Designing a nanobody against the UPF0122 protein HEPPS_02230

How does a nanobody cover a surface that is partly oily and partly charged? This site on HEPPS_02230, a UPF0122 protein from Candidatus Hepatoplasma crinochetorum, is built mostly of helices, with isoleucine, leucine and phenylalanine lying among acidic, basic and neutral polar residues. Burying the hydrocarbon is favorable, but any polar group buried along with it loses its water and needs a new partner.

The target sequence, which may be one domain of the protein, is MNIKKINKLSKLTKYFDLYKLLLTEKQQQLFELYYFKDYSLTEIASFHNVSRTSVYDILKTAERNLVDLENKLKLNEINEELIKLIDKIEDKKLRDDFFNLLKKY

The starting nanobody is QVQLVESGGGLVQPGGSLRLSCVDSRSISDYRFSNWYRQAPGKERELVAALLSDGSTAYADSVKGRFTISRDNAKNTVYLQMRDLKPEDTAVYYCNLQKRGEFWLNPWGQGTQVTVSS

The predicted pose of the binder on its target:
Amino acid sequence: MNIKKINKLSKLTKYFDLYKLLLTEKQQQLFELYYFKDYSLTEIASFHNVSRTSVYDILKTAERNLVDLENKLKLNEINEELIKLIDKIEDKKLRDDFFNLLKKY
Amino acid sequence: QVQLVESGGGLVQPGGSLRLSCVDSRSISDYRFSNWYRQAPGKERELVAALLSDGSTAYADSVKGRFTISRDNAKNTVYLQMRDLKPEDTAVYYCNLQKRGEFWLNPWGQGTQVTVSS
């Protein structure tokens, strides 16, 4: 269990939750199996009747796409900044209104 | 409503112990990652401990063997037990609890200060 791997997992899964619908269906499926269901590349390859190398390449492309999407769209960065500003609001009702608005989307 | 509250920090002598707590009022148990970070003055925030939903843990090399992360689902609380504290552990400690599907509601709290000094 490597802390650097956990950092990568935490980042990529957060980006996936934000951007998964902008990935191909295959990328979404393989990402889910590998990062959320903890299947090996070999197991995923068997499920889909493809090579282990093909699964690896699809996952690496998905990872790159997620990082590129955040670099361009900044949704994670924007969310973190919005929460900081909302936390500074003294009026509890207004603060709750902003959190509820974020919750809708 | 959506609030992470870290607590348990303080001033402690080298070799001492502290237990940090992190409470999230909105959730019960479905966190995929329960992470503790720290940030010392002039340094980047670093991940020091992680607890995954399957119970596995990971620690930064600098704290391995001294820190223990755990979770009490009944209290919706994540703990960081720190032992044999060193001046190098002085930092603001933050928790970050990542639940799948709530990407807009994953805030950072204010953190809790840990100071290790004689």

Every structure and binding outcome here is a computational prediction, and none has been measured. Residues are numbered sequentially along each chain, without an antibody numbering scheme. Mutations are always in the binder, and each design is made from and compared with the current lead, the best design up to that point.

At the start, binder F33 in CDR1, framework L47, and A50 and L52 in CDR2 gather around target I6. In CDR3, Q98 hydrogen bonds to target S10 and T13, R100 forms salt bridges with target D17 and E32, and F103, W104 and L105 cover a stretch that includes target L18, F99 and L102.

The first design, A50L+Q98Y+F103W, is predicted to impair binding. The model cannot place it reliably, so its contacts are unknown. All three side chains grow, which may crowd the interface, and tyrosine probably cannot reproduce the hydrogen bonds from binder Q98 to target S10 and T13. The starting nanobody remains the current lead.

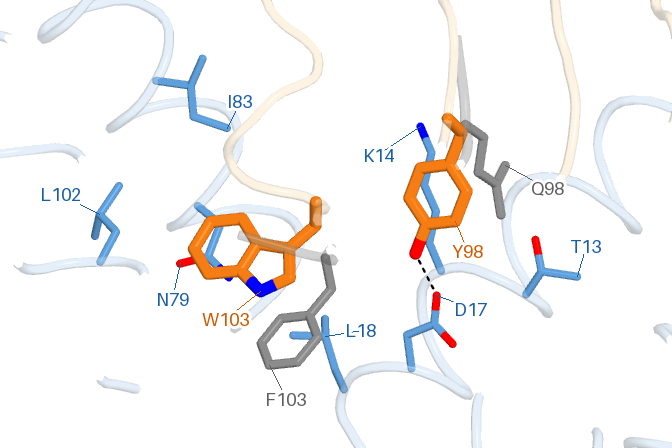
F103W and Q98Y near target T13, K14, D17 and L18, with old side chains in gray, new ones in orange and target residues in blue. The close-ups each come from a single predicted structure, whose polar contacts are dashed; the description keeps to bonds found in a majority of the models.

With S56N+F103K, the modelled interaction gets stronger, and this becomes the current lead. Binder position 56 has no stable contact before or after. The lysine keeps the phenylalanine's contacts with target D17 and L18, and also reaches target Y105 and hydrogen bonds to its backbone. A hydrocarbon stem with a charged tip plausibly suits this mixed patch, although binder R32 also replaces R100 as the salt-bridge partner of target D17.

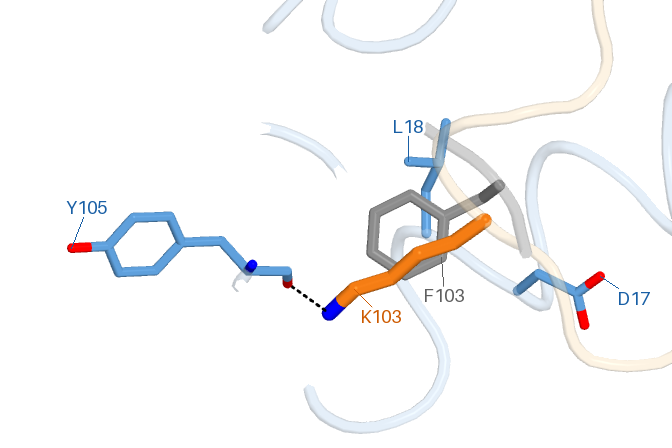
F103K with target D17, L18 and Y105.

Predicted affinity falls with R32K+N35S+L52I, which is set aside. No dependable arrangement of the complex emerges. In the current lead, these binder residues respectively pair with target D17, hydrogen bond to target S10 and rest on target I6. Even conservative swaps alter reach and shape, so any of the three could be responsible.

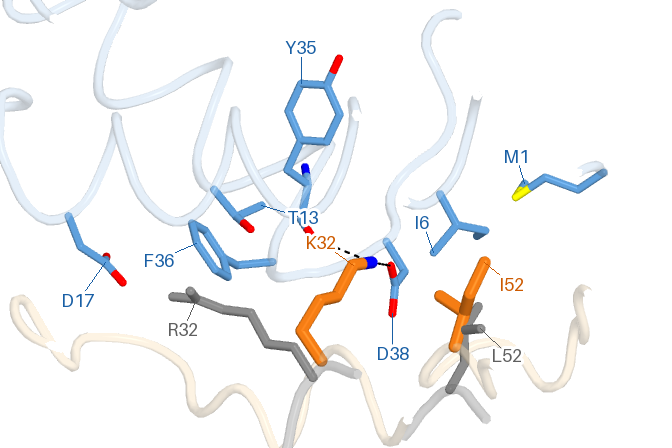
R32K and L52I with target I6, T13, D17 and F36.

D54N+K99R+W104G brings a predicted gain and takes over as the current lead. Binder N54 and R99 only graze target D38 and D17. The tryptophan's packing against target L18, N79, L102 and Y105 disappears, leaving a glycine lightly touching the target helix around N76 and E80. Contacts alone do not explain the gain. One possibility is that glycine lets CDR3 settle closer to that helix.

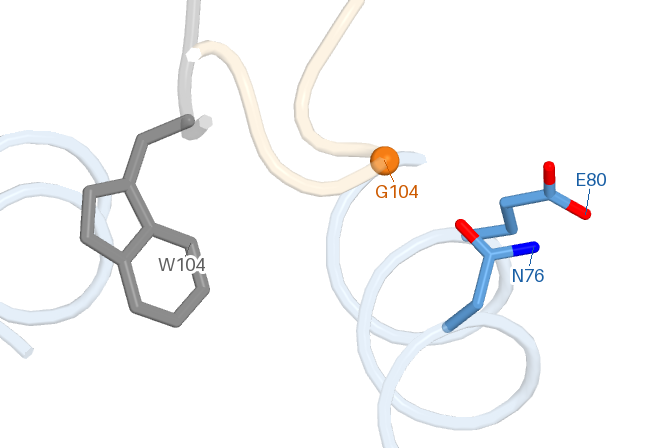
W104G beside target N76 and E80, with the old binder laid onto the new pose.

T57I+L105S is far less likely to bind, by the model, and is dropped. Its position on the target is uncertain. Binder T57 only brushes target M1 in the current lead, whereas L105 nestles among target N79, I83, L102 and K103. Trading that hydrophobic contact for a small polar serine is the likelier cause, though it is not tested alone.

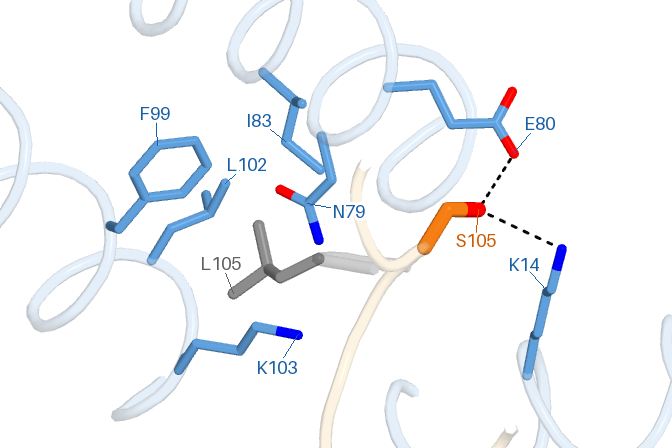
L105S among target N79, I83, L102 and K103.

K103F+G104W+N106L produces a large predicted loss, so the current lead stands. The model finds no reliable fit. The mutations remove the lysine that reaches the backbone of target Y105 and put a leucine near target K14 and I83. Both aromatics are present in the starting nanobody, so they can be accommodated, but this run of bulky residues may suit the loop poorly.

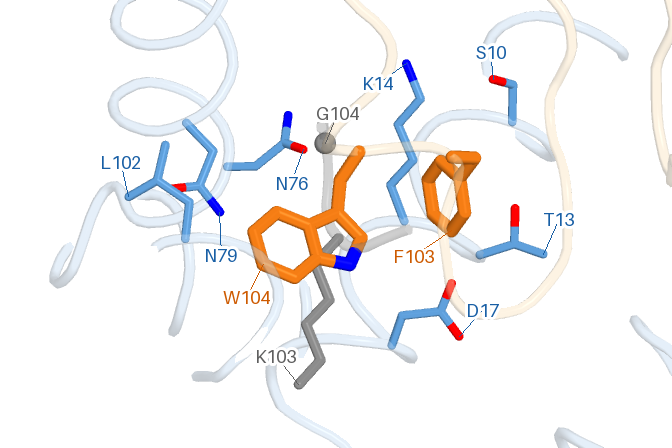
K103F and G104W laid onto the earlier design's pose, near target K14, D17, N76 and N79.

F33V+N35M+N56E leaves predicted affinity about unchanged and is not adopted. Binder F33 lies against target I6, L9 and S10, while valine only just reaches the first two. Binder positions 35 and 56 stay in marginal contact. The aromatic ring therefore seems dispensable, at least alongside these other mutations.

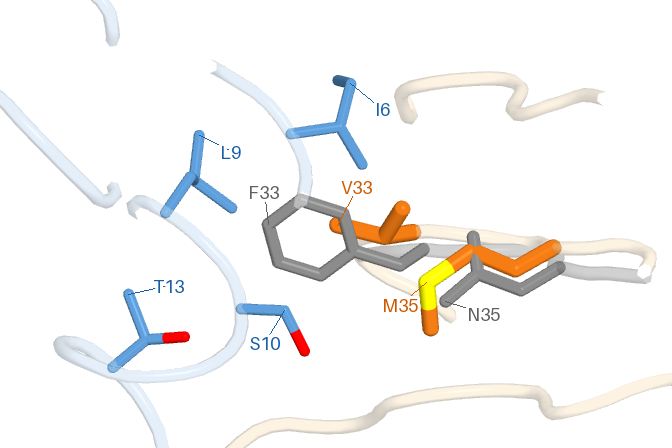
F33V and N35M with target I6, L9, S10 and T13.

Y31A+K103P is predicted to improve binding and becomes the current lead. Binder position 31 makes no lasting contact in either form. Proline gives up the hydrogen bond to target Y105, but keeps the backbone bond to target N79 and adds target K14 to its packing against D17 and L18. Its ring restricts the backbone, which may hold CDR3 in a useful shape. Elsewhere, binder R26 and E102 gain contact with target F99 and K103, respectively.

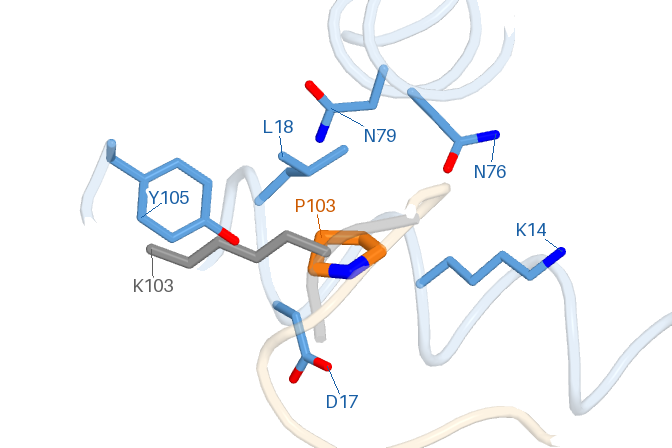
K103P with target K14, D17, L18, N79 and Y105.

The modelled interaction gets weaker with R32L+G104W, and the design is discarded. Leucine still touches target F36 but cannot keep the arginine's salt bridge to target D17. Tryptophan spreads across target L18, L75, N79, L102 and Y105, while the glycine's backbone hydrogen bond to target N76 is lost. Close backbone approach may be worth more here than extra side-chain packing.

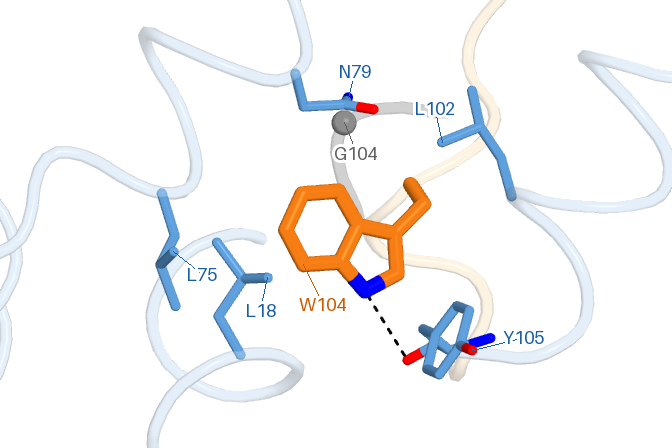
G104W among target L18, L75, N79, L102 and Y105, with the old binder laid onto the new pose.

For N54S+P103Y, the result is a predicted loss, and neither mutation is kept. Binder N54 hydrogen bonds to target D38 in the current lead, and the shorter serine does not. Tyrosine retains the contacts with target D17, L18 and N79 but loses the proline's packing against target K14. Either change could account for the decline.

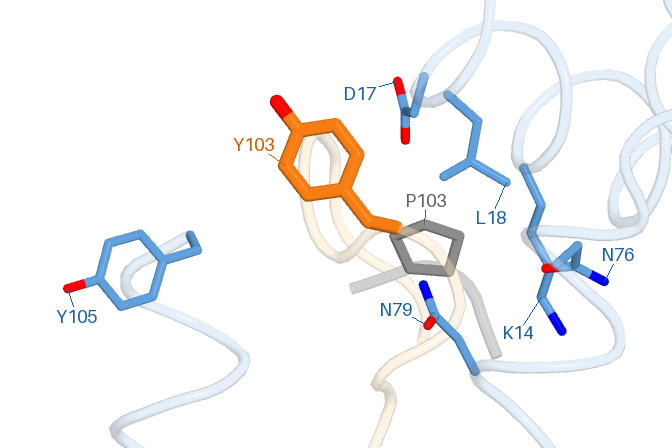
P103Y with target K14, D17, L18 and N79.

Predicted affinity falls sharply with G101Y+G104T, leaving the current lead in place. The two binder glycines make backbone hydrogen bonds to target D17 and N76, and both bonds vanish. Tyrosine instead meets target E32 and F36, and threonine meets target K14. The added side chains probably push the loop's backbone away from its partners.

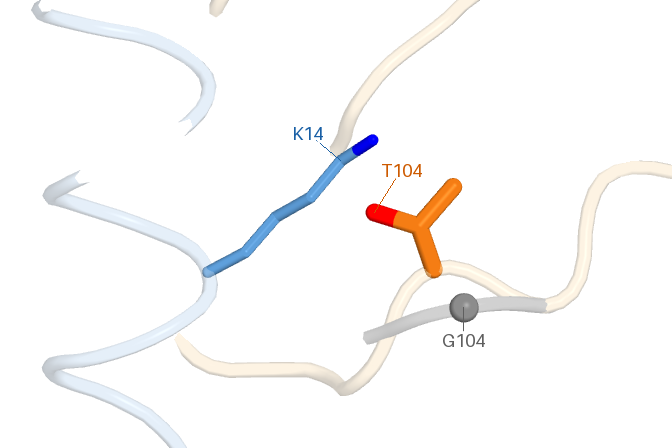
G104T beside target K14, with the old binder laid onto the new pose.

P103M+N106Y is less likely to bind, by the model, and is passed over. Methionine preserves the contacts with target D17, L18 and N79, while packing against target K14 passes to the new tyrosine. Since that lysine is still covered, the loss may reflect the missing proline constraint or the extra bulk at binder position 106.

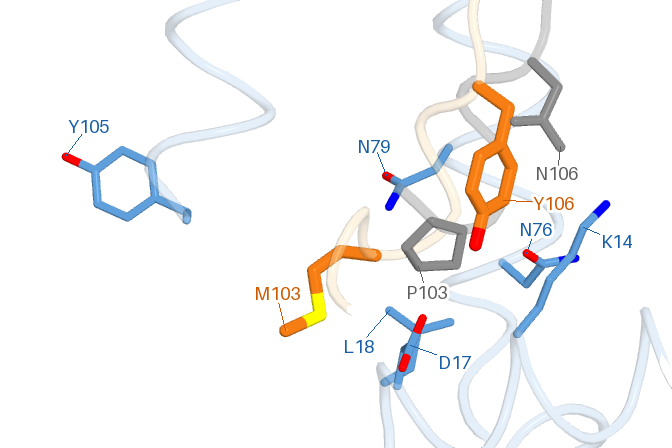
P103M and N106Y with target K14, D17, L18 and N79.

F33L+N106W is predicted to impair binding severely and is rejected. Leucine touches target I6, L9 and S10 just as phenylalanine does. Tryptophan reaches target F99, and binder P103 shifts from target K14 and D17 to I83 and L102. That rearrangement suggests that the large side chain displaces CDR3.

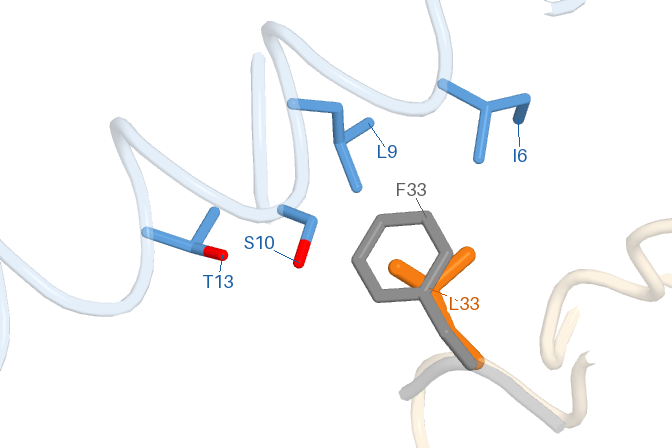
F33L with target I6, L9, S10 and T13.

With R32L+A58G+N106A, predicted affinity rises, and all three mutations enter the current lead. Leucine again keeps target F36 and loses the salt bridge. Glycine loosens the packing against target M1 and I6, and alanine only skims target I83. Elsewhere, binder R100 gains packing against target D17, and the backbone of binder W108 gains a hydrogen bond to target D87. Smaller side chains may let the nanobody seat better. R32L has now appeared in both a loss and a gain, so its own effect is unresolved.

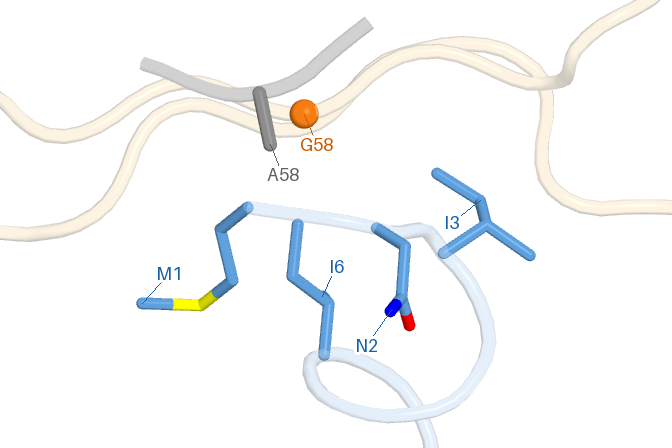
A58G beside target M1, N2, I3 and I6.

A large predicted loss follows F33S+T57N+P107D, which is not carried forward. Serine abandons the patch at target I6, L9 and S10, while binder N57 preserves the backbone bond to target M1. Aspartate loses the proline's light contact with target I83 and D87, and might be repelled by the latter. Both lost packing and unfavorable charge are plausible causes.

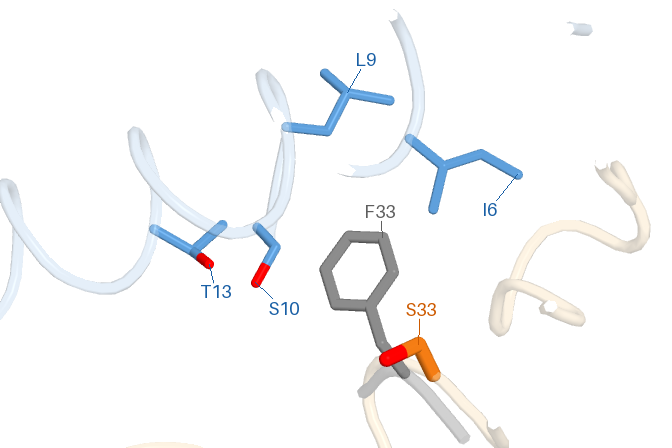
F33S with target I6, L9, S10 and T13.

Q98V+P103Q makes the modelled interaction much weaker, and the current lead is retained. Valine rests against target T13 and K14, but its side chain cannot hydrogen bond to target S10 or T13. Glutamine at binder position 103 makes only glancing contacts and lacks the backbone bond to target N79. The design appears to loosen two CDR3 anchors at once.

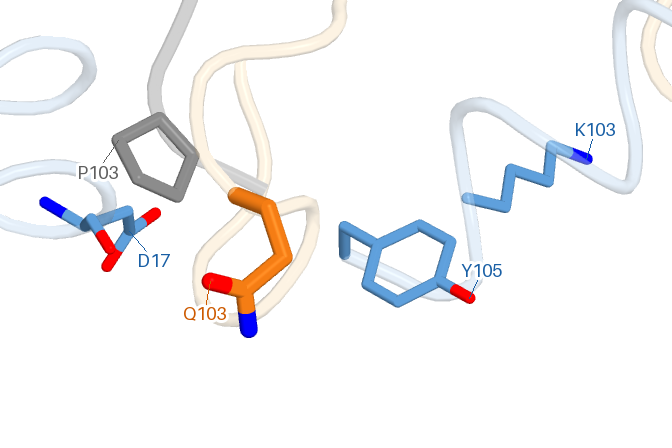
P103Q with target D17, K103 and Y105, with the old binder laid onto the new pose.

By the model, L32F+G104R is much less likely to bind, so it goes no further. Phenylalanine adds contact with target T13, and arginine reaches target N79 and the backbone of Y105. However, the glycine's backbone bonds to target N76 and E80 disappear, and binder L52 loses its packing against target M1 and I6. A change in CDR3 may thus disturb the seating of CDR2.

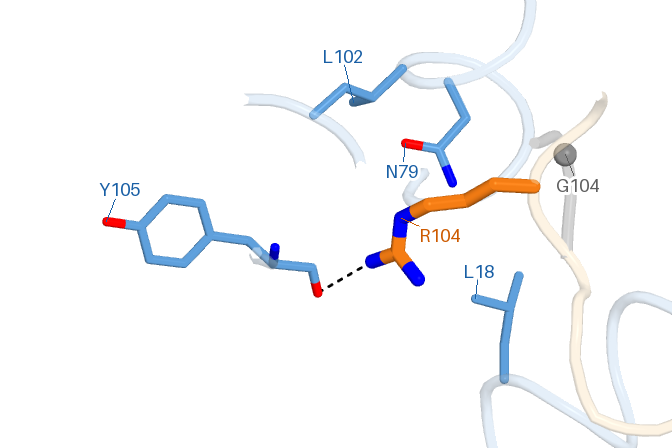
G104R near target L18, N79, L102 and Y105, with the old binder laid onto the new pose.

Predicted affinity falls steeply with N56V+G58Y, and the pair is dropped. Both residues gain packing, valine against target M1 and tyrosine against target N2, I3 and I6. Yet binder A50 loses target I6, and binder N54 loses its hydrogen bond to target D38. The added bulk may wedge CDR2 out of position.

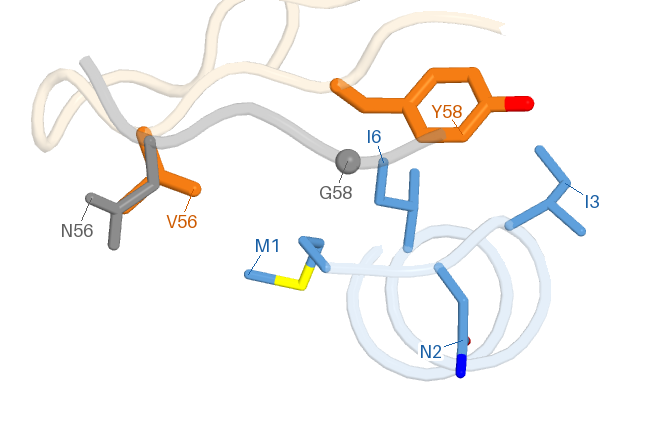
G58Y and N56V with target M1, N2, I3 and I6.

G58Q+R99L gives a large predicted loss and is not kept. Glutamine lies against target M1 and I6 and hydrogen bonds to the backbone of M1. Leucine loses the arginine's faint contact with target D17, and binder R100 stops packing against that residue. Crowding at binder position 58 or the removal of positive charge near the aspartate could explain the result.

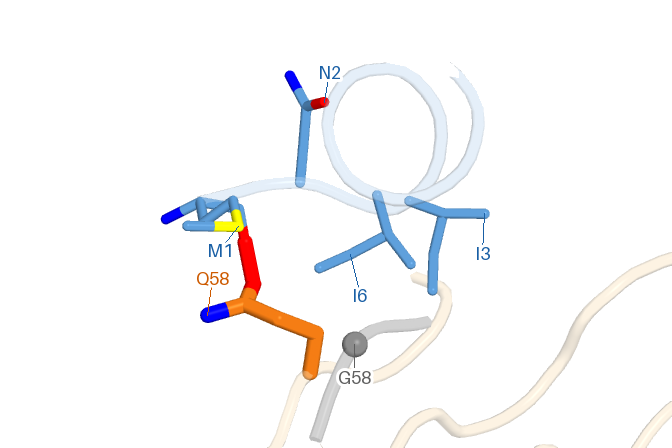
G58Q with target M1, N2, I3 and I6.

The best design overall is the one produced by R32L+A58G+N106A. Relative to the start it carries Y31A+R32L+D54N+S56N+A58G+K99R+F103P+W104G+N106A. Its modelled interaction is far stronger than that of the starting nanobody, and its interface is predicted with confidence.

Its sequence is QVQLVESGGGLVQPGGSLRLSCVDSRSISDALFSNWYRQAPGKERELVAALLSNGNTGYADSVKGRFTISRDNAKNTVYLQMRDLKPEDTAVYYCNLQRRGEPGLAPWGQGTQVTVSS

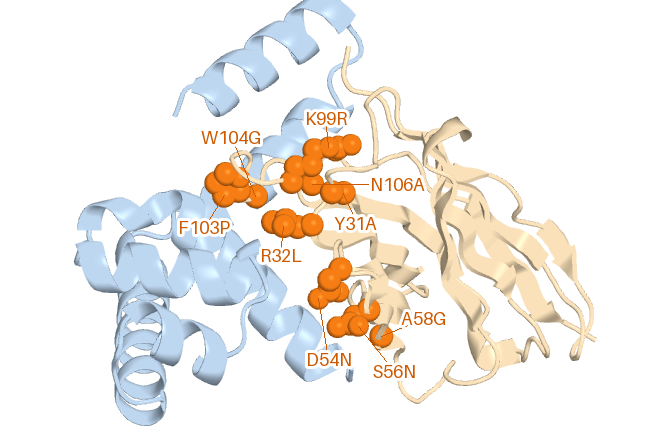
The whole final complex, with the target in pale blue, the binder in pale orange and side chains that differ from the start as orange spheres.

Because every design changes several residues, the preferences at single positions are inferences. The predictions favor a CDR3 that brings its backbone close to the target. Binder G101 hydrogen bonds to target D17, P103 to target N79, and G104 to target N76 and E80, with the proline also fitting against target K14, D17 and L18. Around these, the favored side chains are glutamine at binder position 98 for target S10 and T13, leucine at 105 for target N79 and L102, and a small residue at 106. Binder R100 pairs with target D17 and E32, and binder E102 with target K103, although neither position is varied.

Around target I3 and I6, the predictions favor a hydrophobic cover from binder F33, L47, A50 and L52, with valine tolerated at 33 in one combination. Beside it, binder N54 hydrogen bonds to target D38, the backbone of binder T57 meets target M1, and glycine at binder position 58 appears to leave room for the target's N-terminus.

The predictions disfavor combinations that put bulk at binder positions 58, 101, 104 or 106, replace Q98 or P103, or introduce serine at 33 or 105. In the model, this target prefers a closely seated binder with its hydrogen bonds intact, and added packing does not make up for losing them.